Researcher: The site on the transcriptional repressor TraM mixes oily side chains with acidic, basic and polar ones. How does an antibody Fv cover the oily parts without leaving charges buried and unpaired? Residues are numbered sequentially along each chain.

The target is: MPDDEKGYVQPEHKLVLRPIVGLTENLPKSDLEQITIQAIKTHRRLRDLAEARQDEWHAIEAGDPSAKAARSAHIVYVTAMIGMHAQQTVLSTLLDVLGYIPSVPGD

The starting Fv is: VH: EVQLVESGPGLVQPSQSLSITCTVSGFSPIQYDDHWVRQSPGKGLEWLGVIQVKGDTYYNAAFISRLSITKDNSKSQVFFKMNSLQPNDTAVYYCDREGVFQSSDQYWGQGTLVTVSA VL: DVLMTQSPLSLPVSLGDQASISCRSSQTLLNSKGKNLLEWYLQKPGQSPKLLIYKASYQNYGVPDRFSGSGSGTDFTLKISRVEAEDLGVYYCFQTYSYVHTFGGGTKLEIK

Backbone model:
């Protein structure tokens, strides 16, 4: 059913992370900023990792596309992409609760 | 799902101004930059400009004298205004929303055809 | 300010052929982190552009493995290993190195 218990039609973004909203919606802004800054840093790290795994996978395919080595590198790449996209959803939820992008020290 | 819908006039007379509204539904706009792109038969895709999440704007040099991009986050709307239209401005105009943290996090509207009568 | 030159302007192919599209920029697109800020888009008739490749060589999710991007600095290539009917349309390179972004002129991939 597309409706929720209040009769709302769910928005197109059904993947809102309600447990994260619940943990954060009543935090002081300064505390939520600290949590969100760490989430930005984590997203950057996971994005960079996923790119590195793609580079490694492509290099293995170009050198010797043996089914086993290329398949293993591909699985490692997909795993890294899953982590990056999961963190992107977490970060997006935190930013919606916070309402702005906080300044990240060192930027 | 994020959805972008361009709403524009369809037909414009020469020398008139064009106003297009991009209405965005879905997640909050605070993590996205909003771009405008057009496509004409003679020139393919042309990037026109962007309004960034913090409100800064950058425009294609060929359009900077007649182009203004603004937004109203409370209405989830982005506004495109271009003055002094001529027949070679006939094109499909797109809004394109792009994530500030990952450029592959992007969403395009369906486009709106604007015809400038000859 | 950054000029993007694509070649060829039209690329007739038979289904199953390999296709190769070139893009050259007027200045380096390689940033200080070693990433080339170059994207490839496909636009099919009646559709919005769709991102295929970002940072010169990284496939967007959902893009078939037959698409690959390569190159660095000012010279970039998009390859399609086995062209399928769904691949037909106009391909554009796009630089995001400058805040003022620029598309290439496009390459139409079409049946011989």
């Amino acid at each position: 059913m597309p409706d929720d218990e209040k009769g709302y039609v769910q928005p197109e973004h059904k993947l809102v992370l309600r447990p994260i909203v619940g943990l954060t919606e009543n935090l002081p802004k300064s505390d939520l900023e600290q949590i969100t800054i760490q989430a930005i840093k984590t997203h950057r790290r996971l994005r960079d990792l996923a790119e590195a795994r793609q580079d490694e996978w492509h290099a293995i395919e170009a050198g010797d596309p043996s089914a086993k080595a290329a398949r293993s590198a591909h699985i490692v790449y997909v795993t890294a992409m899953i982590g990056m996209h999961a963190q992107q959803t977490v970060l997006s939820t935190l930013l919606d609760v916070l309402g702005y992008i906080p300044s990240v020290p060192g930027d | 799902e994020v959805q972008l819908v361009e709403s524009g006039p369809g037909l414009v007379q020469p020398s008139q101004s064009l106003s297009i509204t991009c209405t965005v539904s879905g997640f909050s706009p605070i993590q996205y930059d909003d771009h405008w792109v057009r496509q004409s038969p003679g020139k393919g895709l042309e990037w026109l400009g962007v309004i960034q999440v913090k409100g800064d704007t950058y425009y294609n040099a060929a359009f900077i004298s007649r182009l203004s991009i603004t937004k109203d986050n409370s209405k989830s709307q982005v506004f495109f205004k271009m003055n002094s239209l001529q027949p070679n401005d006939t094109a499909v105009y797109y809004c394109d929303r792009e994530g500030v943290f990952q450029s592959s996090d992007q969403y395009w509207g369906q486009g709106t055809l604007v015809t400038v009568s000859a | 300010d950054v000029l993007m030159t694509q070649s060829p302007l039209s690329l007739p192919v038979s289904l199953g052929d390999q296709a190769s599209i070139s893009c050259r920029s007027s200045q380096t697109l390689l940033n200080s982190k070693g990433k080339n800020l170059l994207e490839w888009y496909l636009q099919k008739p009646g559709q919005s552009p769709k991102l295929l490749i970002y940072k010169a060589s990284y496939q967007n999710y959902g893009v078939p493995d037959r698409f690959s991007g390569s190159g660095s600095g000012t010279d970039f290539t998009l390859k399609i290993s086995r062209v399928e009917a769904e691949d037909l349309g106009v391909y554009y390179c796009f630089q995001t190195y400058s805040y003022v972004h620029t598309f290439g002129g496009g390459t139409k991939l079409e049946i011989k």

Modeller: All structures and binding effects here are computed, and none is measured. In the starting model, VH meets a largely hydrophobic patch around target Leu91 and Leu95, while VL faces a polar helical stretch bearing target Glu51, Gln54 and Asp55.

Researcher: What does VH S28Q/F101G do, in CDR-H1 and CDR-H3?

Modeller: Predicted binding is much weaker, and no reliable pose emerges. In the baseline, VH Ser28 only grazes target Asp96, but VH Phe101 lies against target Ile40, Leu91, Leu95 and Ile101, with a backbone hydrogen bond to target Arg47. Glycine would leave that oily patch uncovered and loosen the loop, though the two replacements cannot be judged separately here.

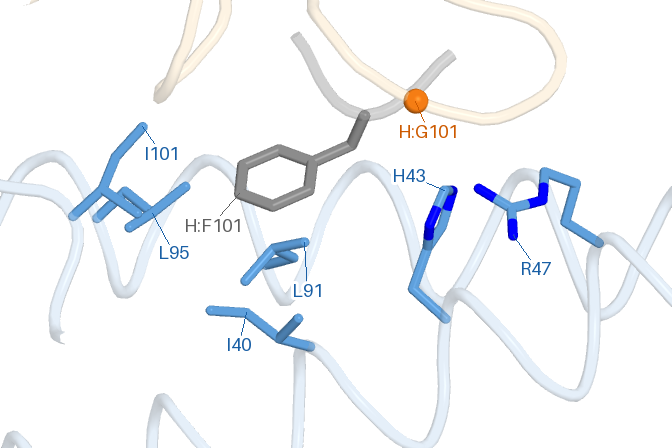
VH F101G laid onto the earlier pose near target Ile40, Leu91, Leu95 and Ile101, with old side chains gray, new ones orange and target residues blue throughout the close-ups. These views use one predicted model apiece and draw its polar contacts as dashes; a bond that most other predictions lack is treated as absent in the text.

Researcher: And VH E98R/F101L, both in CDR-H3?

Modeller: It is a poorer predicted binder. Of the phenylalanine's partners, VH Leu101 keeps only target Leu91. VH Ile30 also loses target Leu95, and VL Tyr61 loses target His85. Leucine is hydrophobic but may be too small to span the patch. VH position 98 has no lasting target contact as either glutamate or arginine, yet its charge reversal could also contribute.

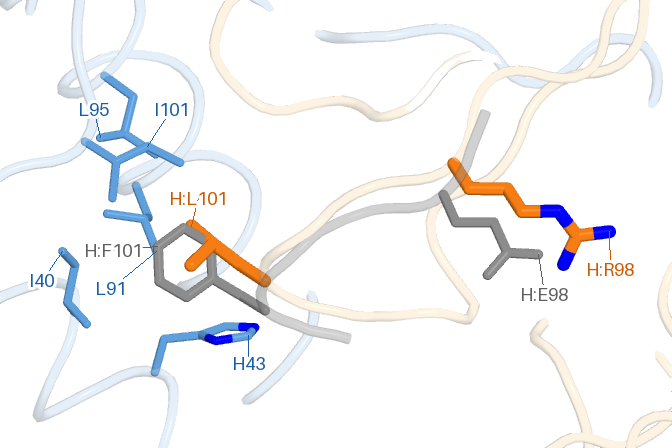
VH E98R/F101L with target Ile40, Leu91, Leu95 and Ile101.

Researcher: What about VH F27Y in CDR-H1?

Modeller: It ranks far worse, with no dependable pose. VH Phe27 has no steady hold on the target in the baseline, so contacts do not explain this. The ring may support its own loop in a spot that cannot accommodate a hydroxyl.

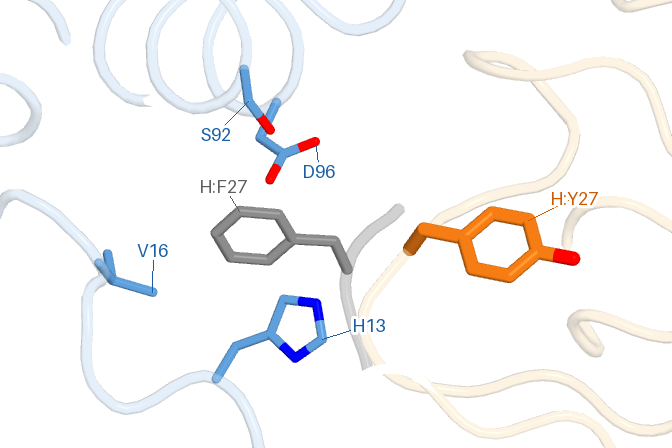
VH F27Y laid onto the earlier pose, with target His13, Val16, Ser92 and Asp96.

Researcher: How does VH I30E, in the same loop, compare?

Modeller: Predicted binding is essentially unchanged, so the baseline stays. VH Ile30 touches target Leu95, Gly99 and Tyr100. Glutamate gives up Leu95 but keeps the other two, and VL Asp65 gains contact with target Trp57. The position may be exposed enough for the carbon stem to rest on the target loop while the charge stays in water.

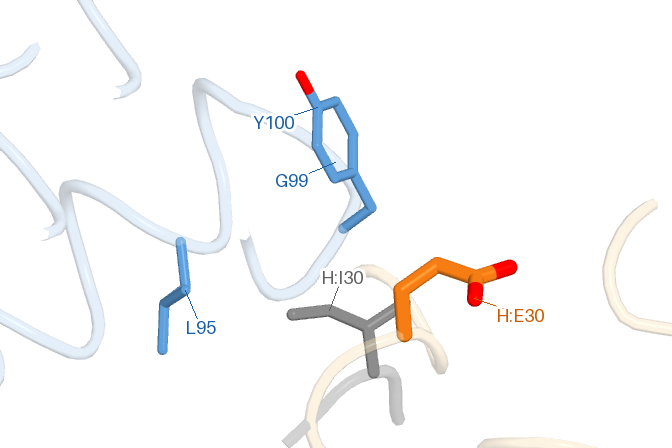
VH I30E beside target Leu95, Gly99 and Tyr100.

Researcher: What happens with VL Y58N in CDR-L2?

Modeller: The calculation heavily disfavors it and cannot place the Fv with confidence. VL Tyr58 lies along target Glu51, Gln54 and Asp55 and hydrogen bonds to Asp55. Asparagine can form hydrogen bonds too, but probably lacks the reach and the broad face to do both jobs.

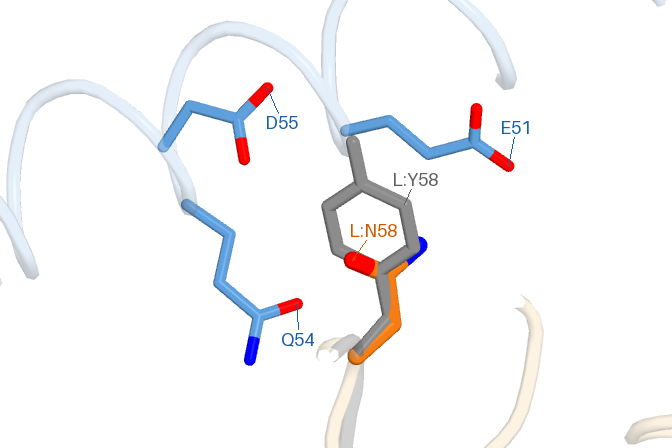
VL Y58N laid onto the earlier pose, with target Glu51, Gln54 and Asp55.

Researcher: And VL Y58V?

Modeller: This design is expected to be a much weaker binder, again without a trustworthy pose. Valine is short and branched, with no polar group to offer target Asp55. Hydrophobic character alone seems a poor substitute for the tyrosine on this polar helix.

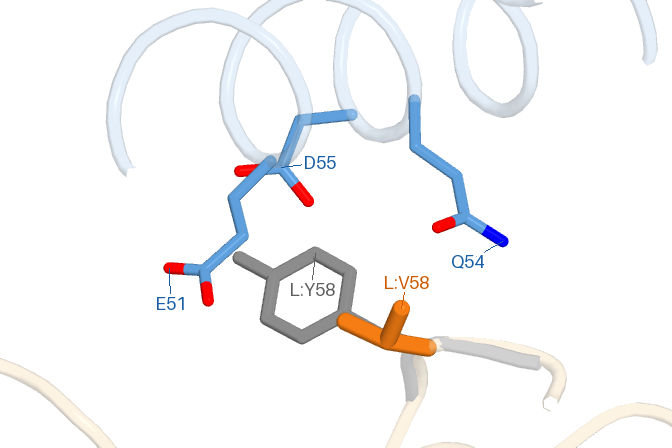
VL Y58V laid onto the earlier pose, facing target Glu51, Gln54 and Asp55.

Researcher: What comes of VH Q31I in CDR-H1 together with VL Y58R?

Modeller: The pair ranks worse. VH Ile31 keeps the glutamine's contact with target Ser92 and Leu95 but cannot make its hydrogen bond to Ser92. VL Arg58 suits the acidic helix, forming salt bridges with target Glu51 and Asp55 and hydrogen bonds to Gln54 and the Glu51 backbone.

The pose shifts, however. VH Asp105 gains a hydrogen bond to target Gln88 and VL Gln59 a backbone one to target Gln54, but VL Tyr61 leaves target His85 and VL Asp65 approaches the like charge of target Glu61. Either replacement could be responsible for the decline.

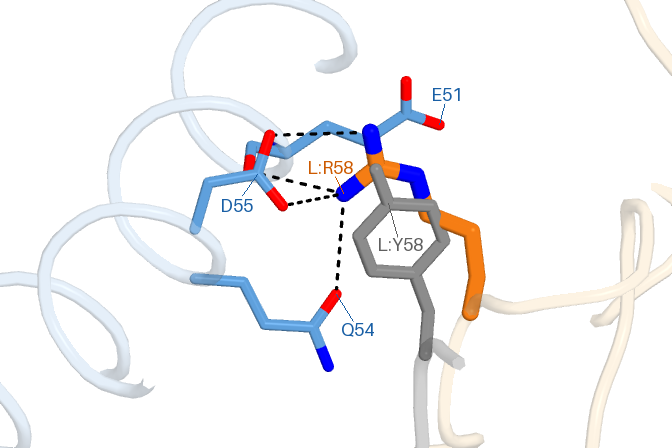
VL Y58R with target Glu51, Gln54 and Asp55.

Researcher: How does VH D105Y in CDR-H3 fare?

Modeller: Predicted binding is weaker. VH Asp105 only brushes target Gln88, the tyrosine finds no steady partner, and the Fv adopts a different pose. So slight a contact hardly explains that. The aspartate may instead help shape the loop that presents VH Phe101.

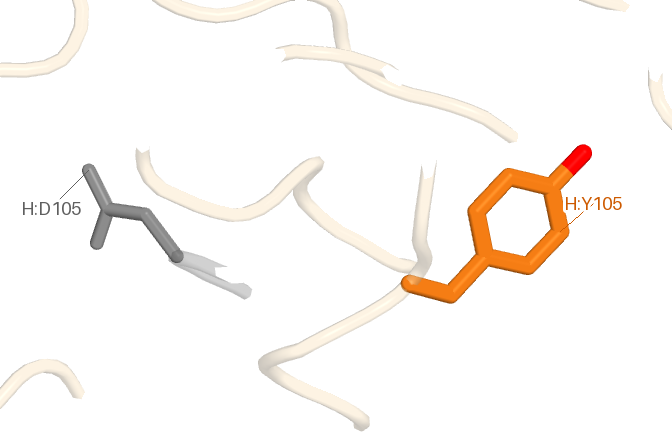
VH D105Y, with the old binder laid onto the new pose and no target residue close enough to draw.

Researcher: What about VL Y58G?

Modeller: It is a far poorer predicted binder, and its placement is uncertain. Glycine removes both the ring that covers target Glu51, Gln54 and Asp55 and the hydroxyl that bonds to Asp55. With asparagine and valine, this suggests that the position needs a large side chain.

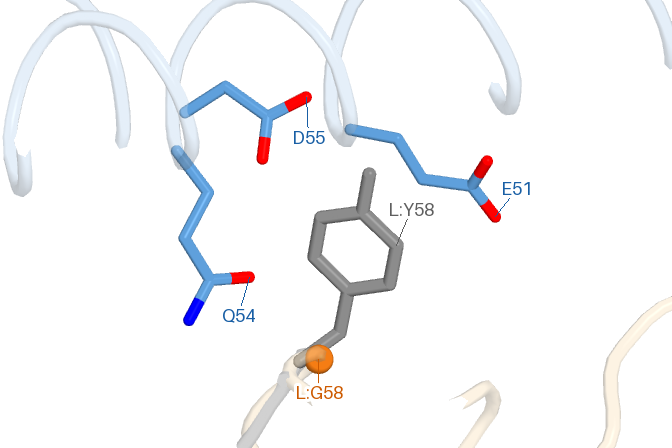
VL Y58G laid onto the earlier pose, with target Glu51, Gln54 and Asp55.

Researcher: And VL Y61N, further along CDR-L2?

Modeller: The design ranks far worse and yields no convincing pose. VL Tyr61 rests against target His85, an aromatic neighbor well suited to a flat ring. Asparagine may be too short to maintain that contact.

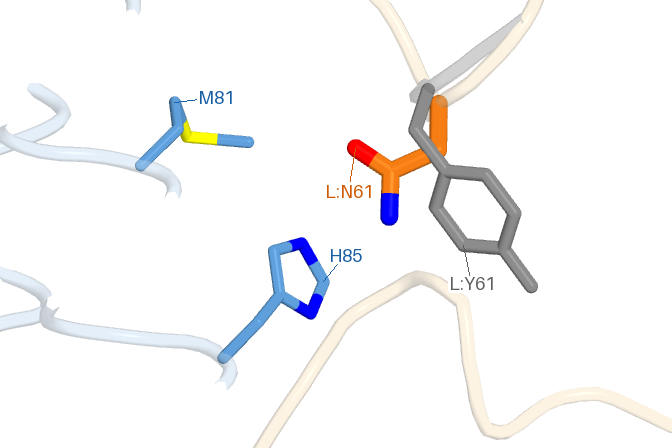
VL Y61N laid onto the earlier pose, near target Met81 and His85.

Researcher: What does VH S28T do?

Modeller: It is strongly disfavored by the calculation, with no reliable pose. Threonine keeps the hydroxyl, and the serine's faint contact with target Asp96 does not account for such a drop. Branching may disturb CDR-H1. Since this position is so sensitive, the earlier S28Q/F101G result cannot be assigned to the missing phenylalanine alone.

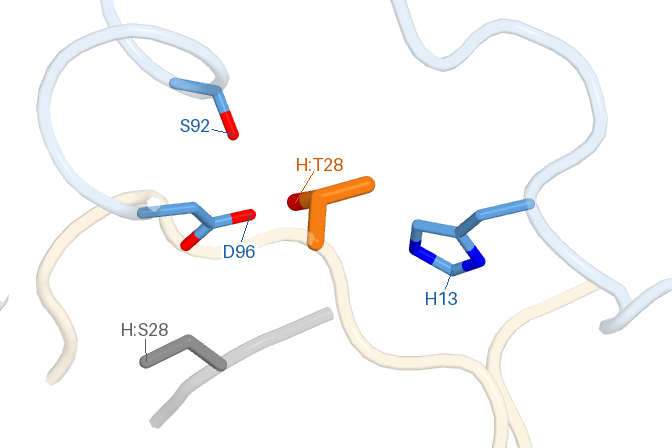
VH S28T laid onto the earlier pose, with target His13, Ser92 and Asp96.

Researcher: And VL Y58R by itself?

Modeller: It is expected to be a weaker binder, though the loss is smaller than with asparagine, valine or glycine. Arginine again forms salt bridges with target Glu51 and Asp55 and bonds to the Glu51 backbone, and VH Ser28 gains a hydrogen bond to target Asp96. Again the pose shifts and VL Tyr61 loses target His85. Length and charge apparently recover part of the tyrosine's role, but its ring may seat the Fv better. This replacement lowers the ranking without any help from VH Q31I.

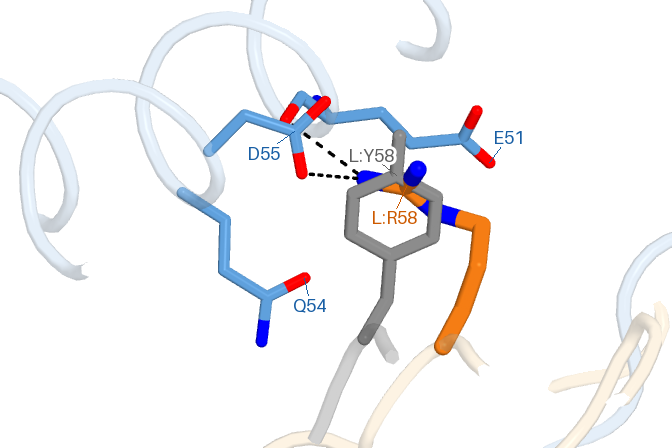
VL Y58R alone, beside target Glu51, Gln54 and Asp55.

Researcher: What about VH Q52E in CDR-H2 with VL Y99S in CDR-L3?

Modeller: Predicted binding is stronger, and this design becomes the baseline. Neither position contacts the target steadily, before or after. Elsewhere, VH Val2 gains a backbone-to-backbone hydrogen bond with target Glu12, and VL Asp65 meets target Trp57, although that also happens in the neutral VH I30E design. The effect is presumably indirect, perhaps through loop shape, and neither replacement can take the credit alone.

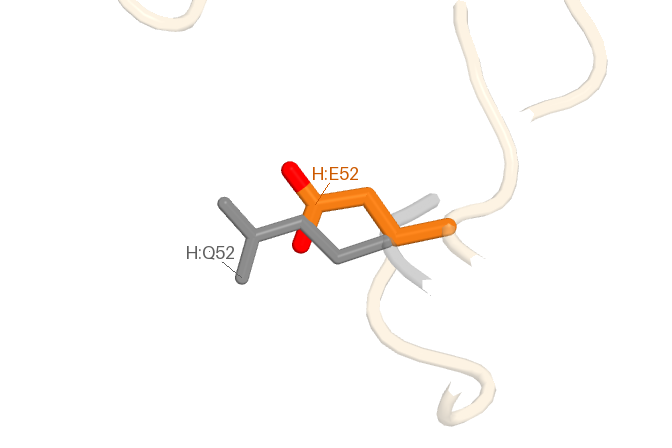
VH Q52E, with no target residue near enough to draw.

Researcher: On that baseline, what does VL N60L in CDR-L2 do?

Modeller: It is a better predicted binder and is carried forward too. Neither the asparagine nor the leucine has a lasting target contact. However, target Tyr8, in a loop near the N-terminus, now settles against the VL framework, touching Leu42 and Lys44 and hydrogen bonding to Asp87. Those carbon surfaces suit its ring, and the carboxylate suits its hydroxyl. They may underlie the gain, but the contacts do not show how the leucine brings them about.

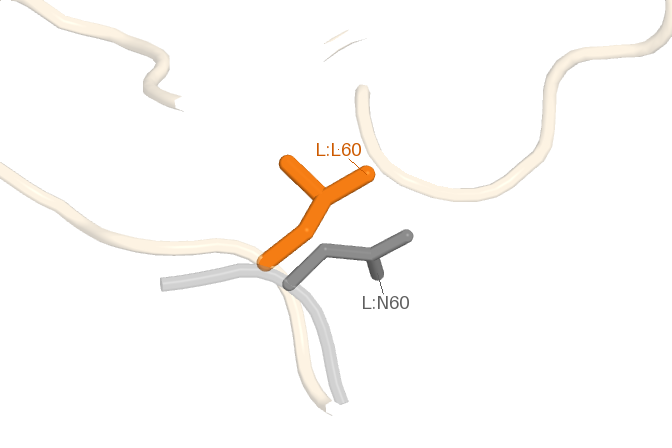
VL N60L, with no target residue within drawing range.

Researcher: And VL Y54W/Y61E, in the framework and CDR-L2?

Modeller: It ranks worse, so the baseline stands. VL Trp54 just skims target Glu51, as the tyrosine does. VL Glu61 keeps contact with target His85, hydrogen bonds to it and also reaches target Met81. The pose shifts, bringing a salt bridge from VL Lys35 to target Asp55 and a backbone hydrogen bond from VH Phe101 to target Arg47. But VL Leu42, Lys44 and Asp87 all lose target Tyr8, which may outweigh the additions. Which replacement causes this is unresolved.

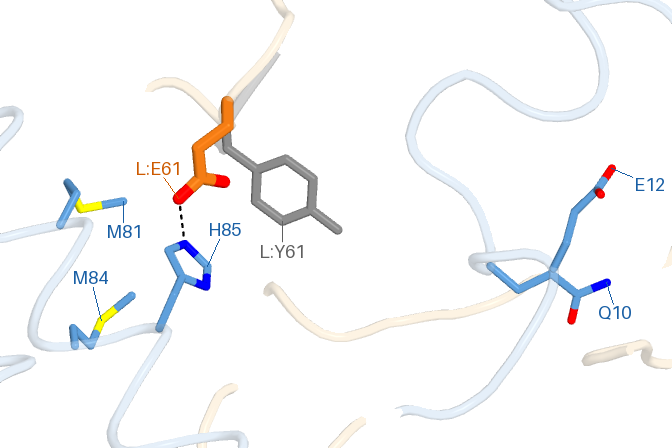
VL Y61E with target Met81, Met84 and His85.

Researcher: Which design is best overall?

Modeller: The one carrying VH Q52E and VL N60L/Y99S. It ranks far better than the start, although its modelled interface is only moderately confident.

Its sequence is: VH: EVQLVESGPGLVQPSQSLSITCTVSGFSPIQYDDHWVRQSPGKGLEWLGVIEVKGDTYYNAAFISRLSITKDNSKSQVFFKMNSLQPNDTAVYYCDREGVFQSSDQYWGQGTLVTVSA VL: DVLMTQSPLSLPVSLGDQASISCRSSQTLLNSKGKNLLEWYLQKPGQSPKLLIYKASYQLYGVPDRFSGSGSGTDFTLKISRVEAEDLGVYYCFQTYSSVHTFGGGTKLEIK

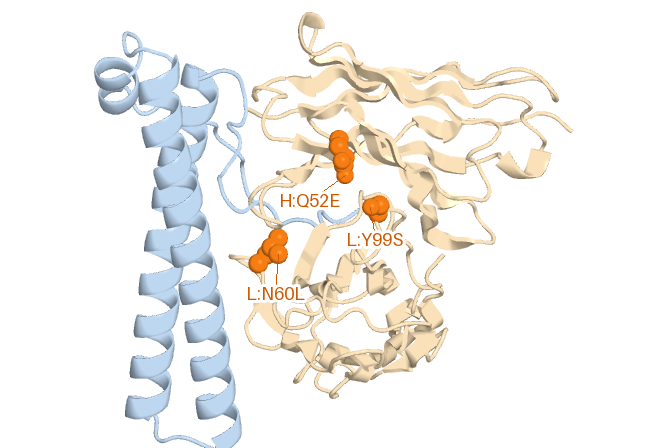
The whole final complex, with the target pale blue, the binder pale orange and side chains that differ from the start as orange spheres.

Researcher: So what does this target want from a binder?

Modeller: The predictions favor tyrosine at VL 58, with a ring along the Glu51 to Asp55 stretch of target helix and a hydroxyl for Asp55. They also favor tyrosine at VL 61 against target His85. A large hydrophobic ring at VH 101 appears to suit target Ile40, Leu91, Leu95 and Ile101, though its replacements are never seen alone.

Polar partners surround these in the final model. VH Gln31 hydrogen bonds to target Ser92 and Asp96, and VH Gln102 to target His43 and His85. VL Lys35 and Lys55 pair with target Glu51, although Lys55 also sits near the positive target Arg47. The VL framework accommodates target Tyr8.

The calculation tolerates glutamate at VH 30 but disfavors small side chains at VL 58, asparagine at VL 61, tyrosine at VH 105, and even conservative replacements at VH 27 and 28. Extra salt bridges do not help in the designs where the pose shifts and other contacts are lost. The predicted gains come from keeping the central contact residues and changing positions that make no steady contact with the target themselves.